Interviewer: A phenylalanine sits amid the strands of this site on phage minor tail protein U from Pseudovibrio. The target sequence is: MMEFAVALQDWLYRTLTTPVIEGVRGVHDHKRKDGSDYPLIEMGEVSDVPDDAHGALGGEHVITLHIWSRSPGQTELKTIMAEIYQRLHDVGVDINGPSTCFSLVEHTQSLEDPDGVTRHGVMAVQFTIRKLES

The starting design, an 81-residue minibinder, is: RRFTRRVARRFVRRLFKFARFNVAKGISPEDAVAAAEFLRRNTLRRYGLDSPDADSADSRAGRRRAEAALDEALERLRRLR

How do they meet?

Designer: Every structure and outcome here is a computed prediction, and none comes from an assay. The binder's first two helices lie across the strands, with its Arg14, Phe18 and Leu39 gathered around that phenylalanine, the target's Phe102.

Interviewer: In which direction do F21N, A35G and N42H push binding?

Designer: Sharply downward, by prediction. Binder Phe21 in helix 1 covers target Gly92 and Val93, while Ala35 and Asn42 in helix 2 meet target Thr100 and Glu60. The mutant cannot be placed reliably. Losing the aromatic cover and loosening a helix with glycine may both contribute.

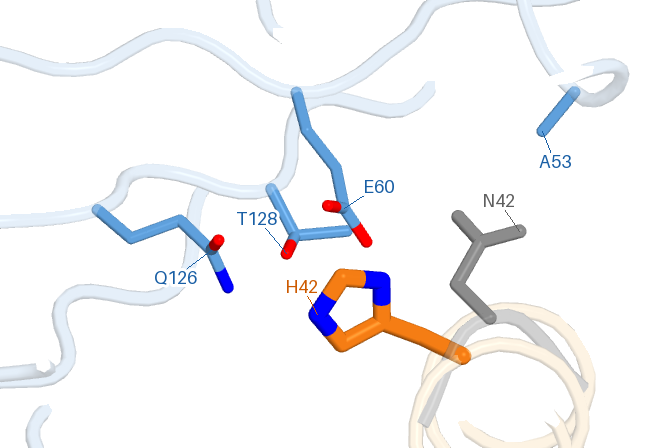
N42H laid onto the earlier pose, with the old side chain gray, the new one orange, and target Glu60, Gln126 and Thr128 blue. In every panel, a dashed line is a polar contact in that particular model; the text counts only contacts that most of the models share.

Interviewer: Is binding enhanced by R14P, N22S and A35L?

Designer: No, predicted binding is greatly diminished. Binder Arg14 normally forms a salt bridge with target Asp90, and binder Asn22 and Ala35 rest against target Thr100. No dependable arrangement emerges afterward. Proline removes the charge and may distort helix 1, while leucine could crowd the threonine.

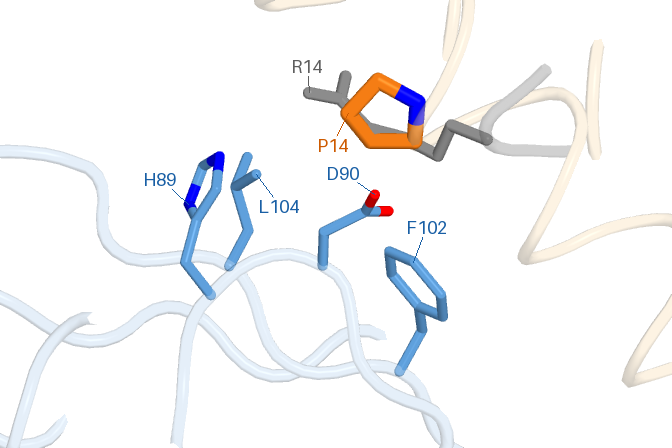
R14P with target His89, Asp90, Phe102 and Leu104.

Interviewer: Is binding preserved with L39F and N42G?

Designer: Yes, essentially preserved in the model. In helix 2, Phe39 keeps leucine's contacts with target Phe102 and Thr128 and adds Leu104, while binder Gly42 only grazes target Glu60. Gain and loss may cancel, and the starting design stays.

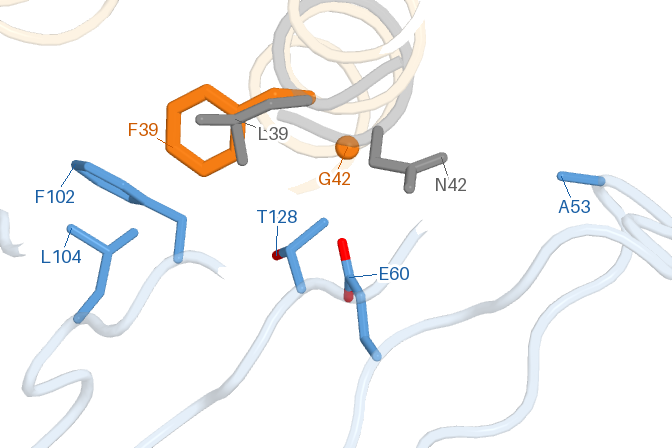
L39F and N42G with target Glu60, Phe102, Leu104 and Thr128.

Interviewer: Would A35S help or hurt the interaction?

Designer: It is predicted to help. Serine sits against target Thr100 as alanine does, but its hydroxyl adds hydrogen bonds to that threonine and target Arg130. Binder Asp31 also gains a salt bridge with Arg130. A small polar side chain seems to suit these polar neighbours, and this becomes the best design so far.

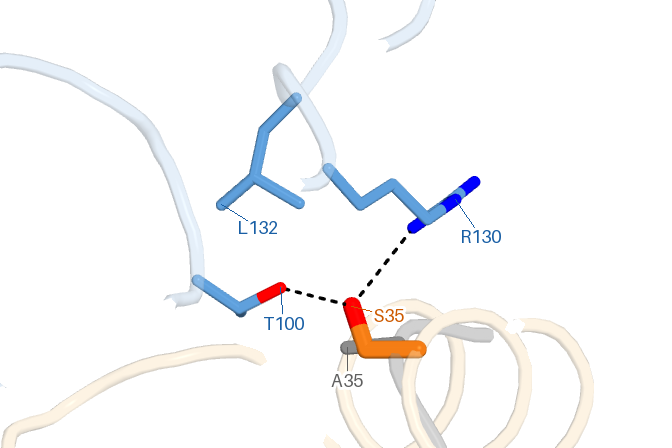
A35S with target Thr100, Arg130 and Leu132.

Interviewer: Which way do R14Q, F21R and K25V push binding?

Designer: Far downward, the predictions say. Helix 1 loses the charges that pair with target Asp90 and Asp94, along with the ring over target Val93. Any of these could matter, and the mutant's own contacts are too uncertain to read.

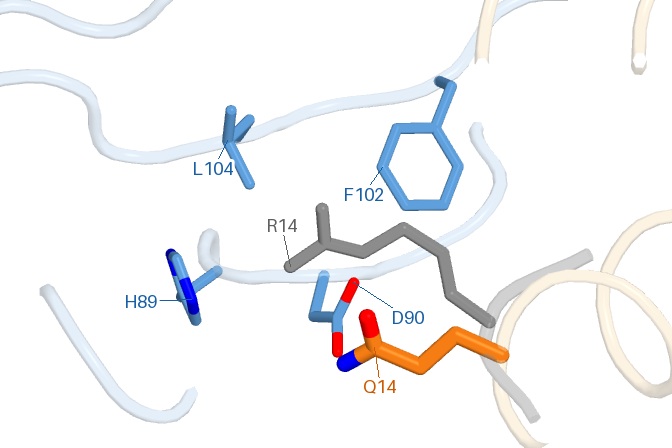
R14Q laid onto the earlier pose, with target Asp90 and Phe102.

Interviewer: Do R14N, F21Q and R41Y enhance binding?

Designer: No, modelled binding is much diminished, with no trustworthy placement. Asparagine cannot make the salt bridge to target Asp90, and glutamine is probably a poor substitute for a nonpolar ring. In helix 2, Arg41, which hydrogen-bonds to target His54, is replaced too, so the causes stay entangled.

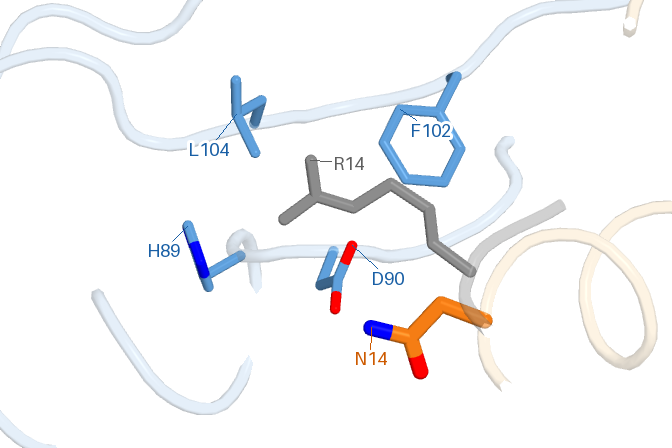
R14N laid onto the earlier pose, with target Asp90 and Phe102.

Interviewer: Is binding preserved with F18I, F21S and N42H?

Designer: No, it is predicted to fall steeply. Helix 1 gives up the rings covering target Gly92, Val93, Cys101 and Phe102, and helix 2 loses the asparagine that hydrogen-bonds to target Glu60. The mutant finds no convincing fit, perhaps because smaller side chains leave that patch uncovered.

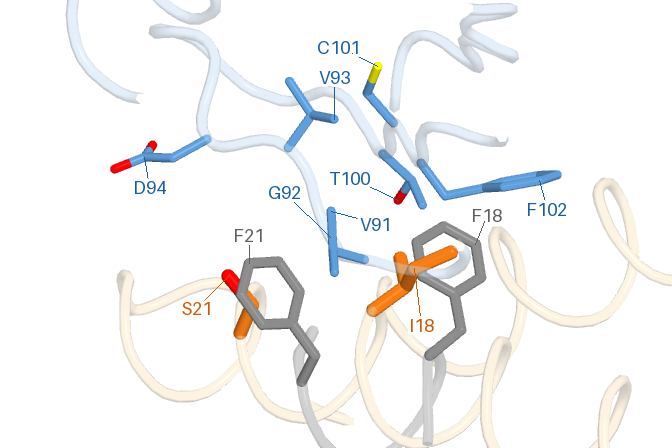
F18I and F21S with target Gly92, Val93, Cys101 and Phe102.

Interviewer: Would K25R with R40L help or hurt?

Designer: Help, by prediction, and both are carried forward. Like the lysine, Arg25 in helix 1 pairs with target Asp94 and hydrogen-bonds to the backbone of target Ser99, but it also lies against Asp94. Binder position 40 has no lasting target contact before or after, and binder Arg1 gains a salt bridge to target Glu106. Arginine's broader charged group may fit better, though neither mutation is isolated.

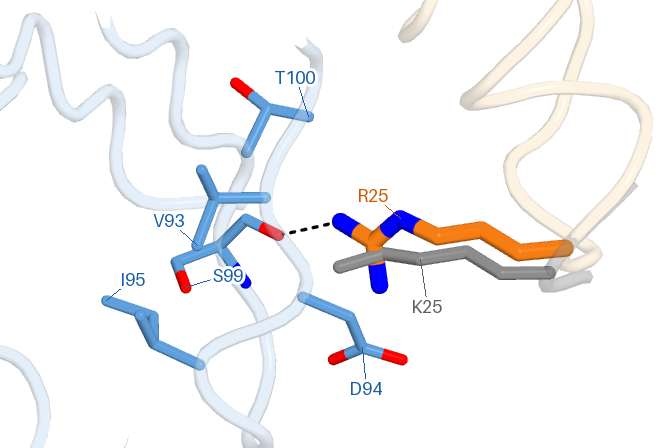
K25R with target Asp94 and Ser99.

Interviewer: In which direction do K17R and F18D push binding?

Designer: Strongly downward in the model, leaving the placement unresolved. Binder Lys17 hydrogen-bonds to the backbone of target Asp90, which arginine could plausibly do too. The likelier trouble is a charged aspartate replacing the ring against target Cys101 and Phe102.

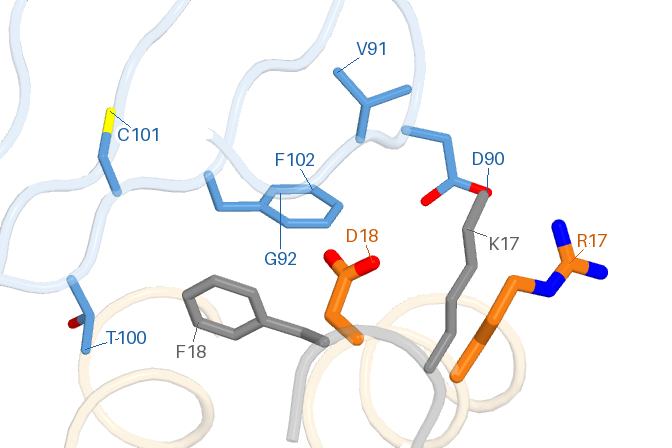
F18D and K17R laid onto the earlier pose, with target Asp90, Cys101 and Phe102.

Interviewer: Is binding enhanced by K17E, F18R and R45A?

Designer: No, it is expected to be severely diminished, and no reliable complex forms. Glutamate may repel target Asp90, while arginine brings charge to the nonpolar patch at target Phe102. Binder Arg45 only brushes target Asp51 and His54, so its loss seems less important.

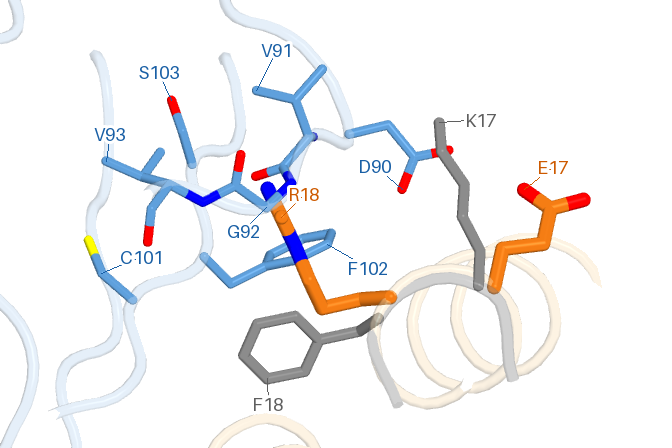
F18R and K17E laid onto the earlier pose, with target Asp90, Gly92 and Phe102.

Interviewer: Is binding preserved with N22Q and D53S?

Designer: No, predicted binding is reduced. Gln22 in helix 1 touches target Thr100 just as asparagine does, and binder loop position 53 makes no steady contact either way. Binder Arg46 stops resting against target Glu106, but the contacts do not clearly explain the drop.

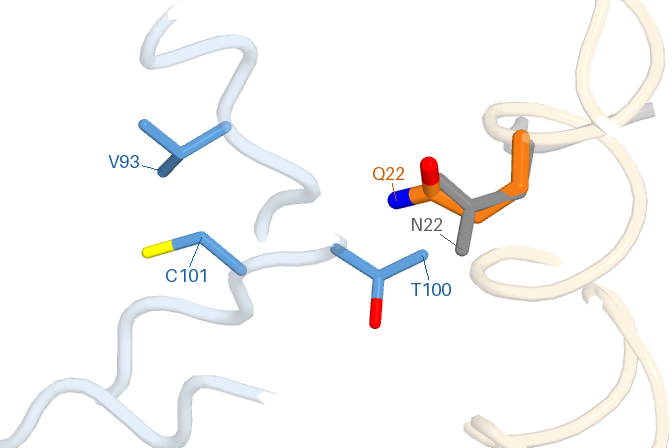
N22Q with target Val93, Thr100 and Cys101.

Interviewer: Would F18Y, D31S and F38G help or hurt?

Designer: Hurt, according to the model. Binder Tyr18 keeps the ring's contacts and adds hydrogen bonds to target Thr100 and the Cys101 backbone. In helix 2, however, Ser31 loses the salt bridge to target Arg130, and Ser35 loses its hydrogen bond there. Binder Gly38 abandons the surface spanning target Leu57 to Gly59 and Thr128. Those losses probably outweigh anything tyrosine offers.

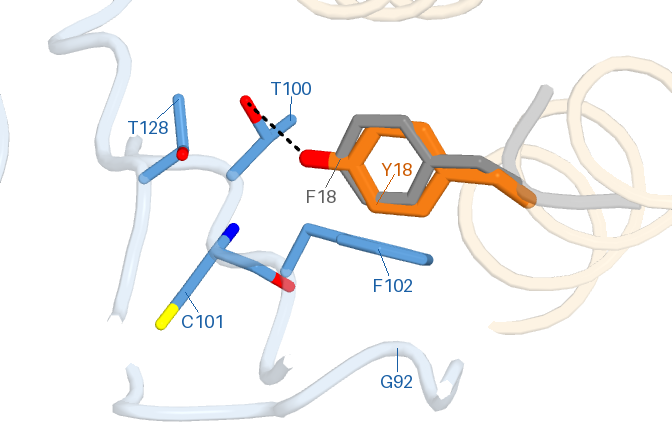
F18Y with target Thr100, Cys101 and Phe102.

Interviewer: Which way do F38L, N42I and R46K push binding?

Designer: Upward, by prediction, making this the best design so far. All lie in helix 2. Leu38 covers less than phenylalanine but still meets target Gly58, Thr128 and Arg130. Binder Ile42 keeps the contacts with target Glu60 and Thr128. Binder Lys46 retains salt bridges to target Glu60 and Glu106 while dropping a hydrogen bond to Gln126. Aliphatic side chains may fit more snugly around Thr128, but no single mutation can take the credit.

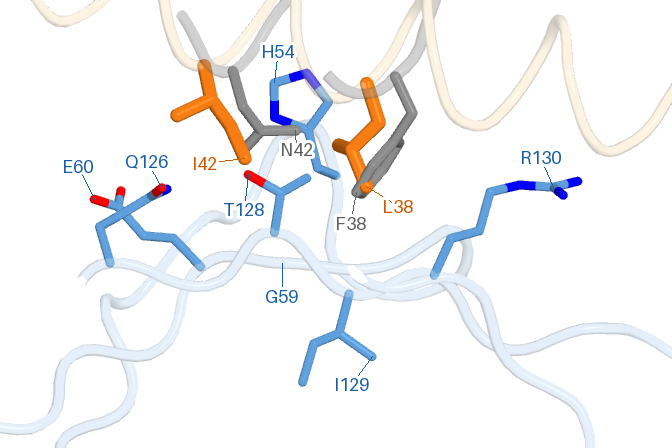
F38L and N42I with target Glu60, Thr128 and Arg130.

Interviewer: Do A34G, I42V and A57E enhance binding?

Designer: No, computed binding is essentially unaltered, so they are not kept. Binder Gly34 nearly loses alanine's contact with target Arg130, while binder Asp31 gains a backbone hydrogen bond to that arginine. The binder's shorter Val42 reaches target Glu60 but no longer Thr128. Position 57, in helix 3, stays off the interface.

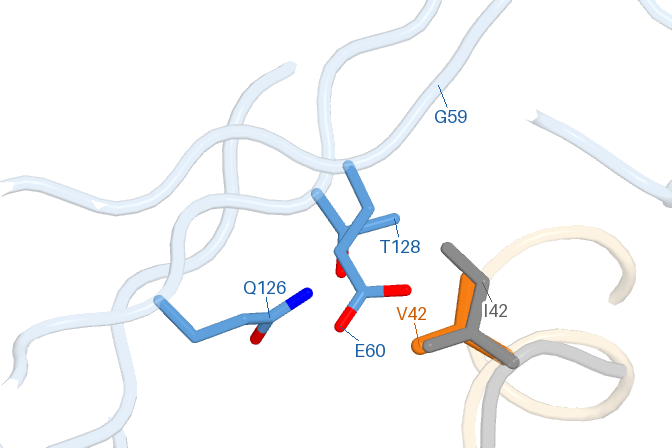
I42V with target Glu60, Gln126 and Thr128.

Interviewer: Is binding preserved with E30R, A34G and S59A?

Designer: Preserved and improved, in the prediction, so these are kept. Binder Gly34 again comes with the backbone hydrogen bond between binder Asp31 and target Arg130, although binder Lys17 loses a salt bridge to target Asp90. Binder positions 30 and 59, in helices 2 and 3, hold no steady target contact before or after. Since A34G also appears in the previous, neutral mutant, the contacts leave this gain unexplained.

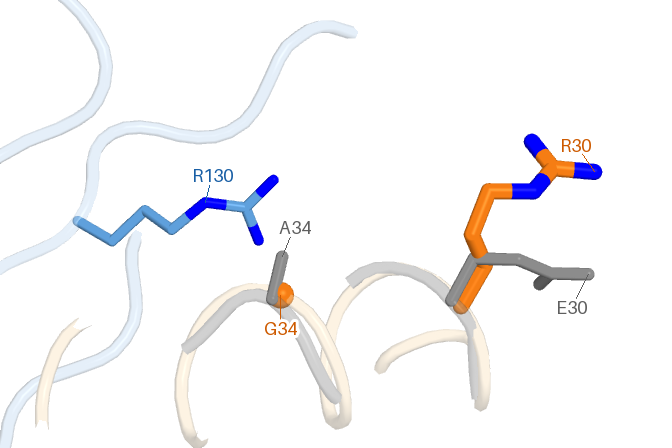
A34G and E30R with target Arg130.

Interviewer: Would R14L, S35W and R45F help or hurt?

Designer: Hurt badly, the model suggests, with no credible docking. Leucine forfeits the salt bridge to target Asp90. Tryptophan removes the hydroxyl bonded to target Thr100 and Arg130 and is probably too bulky there. Binder Arg45 has only glancing contact with target Pro50 and His54 to lose.

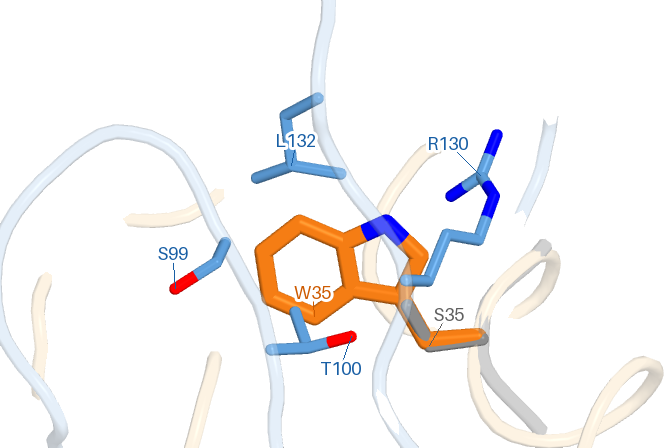
S35W laid onto the earlier pose, with target Thr100, Arg130 and Leu132.

Interviewer: Which design comes out best overall?

Designer: The one carrying K25R, E30R, A34G, A35S, F38L, R40L, N42I, R46K and S59A. Its predicted binding is far better than the starting design's, and its interface is modelled with confidence. Its sequence is: RRFTRRVARRFVRRLFKFARFNVARGISPRDAVGSAELLLRITLRKYGLDSPDADSADARAGRRRAEAALDEALERLRRLR

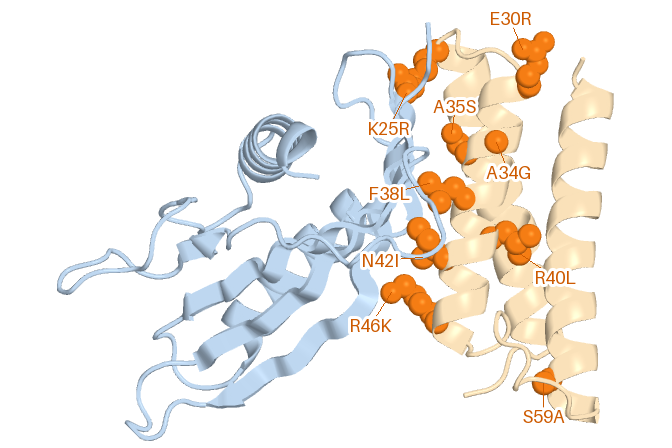
The whole final complex, with the target pale blue, the binder pale orange, and side chains that differ from the start as orange spheres.

Interviewer: What does this target want from a binder?

Designer: On helix 1, the predictions favor aromatic rings at 18 and 21, over target Phe102 and Val93. These are flanked by arginines at 14 and 25, paired with target Asp90 and Asp94.

On helix 2, they favor a small hydroxyl at 35 between target Thr100 and Arg130, the only gain traced to a single mutation. Around it, the binder does best with aspartate at 31 for target Arg130, nonpolar side chains at 38, 39 and 42 around target Thr128, and a positive charge at 46 for target Glu60 and Glu106.

The warnings all come from combined mutations, but the predictions favor avoiding the loss of binder Arg14, charge at 18, polar replacements at 21, bulk at 35 and glycine at 38.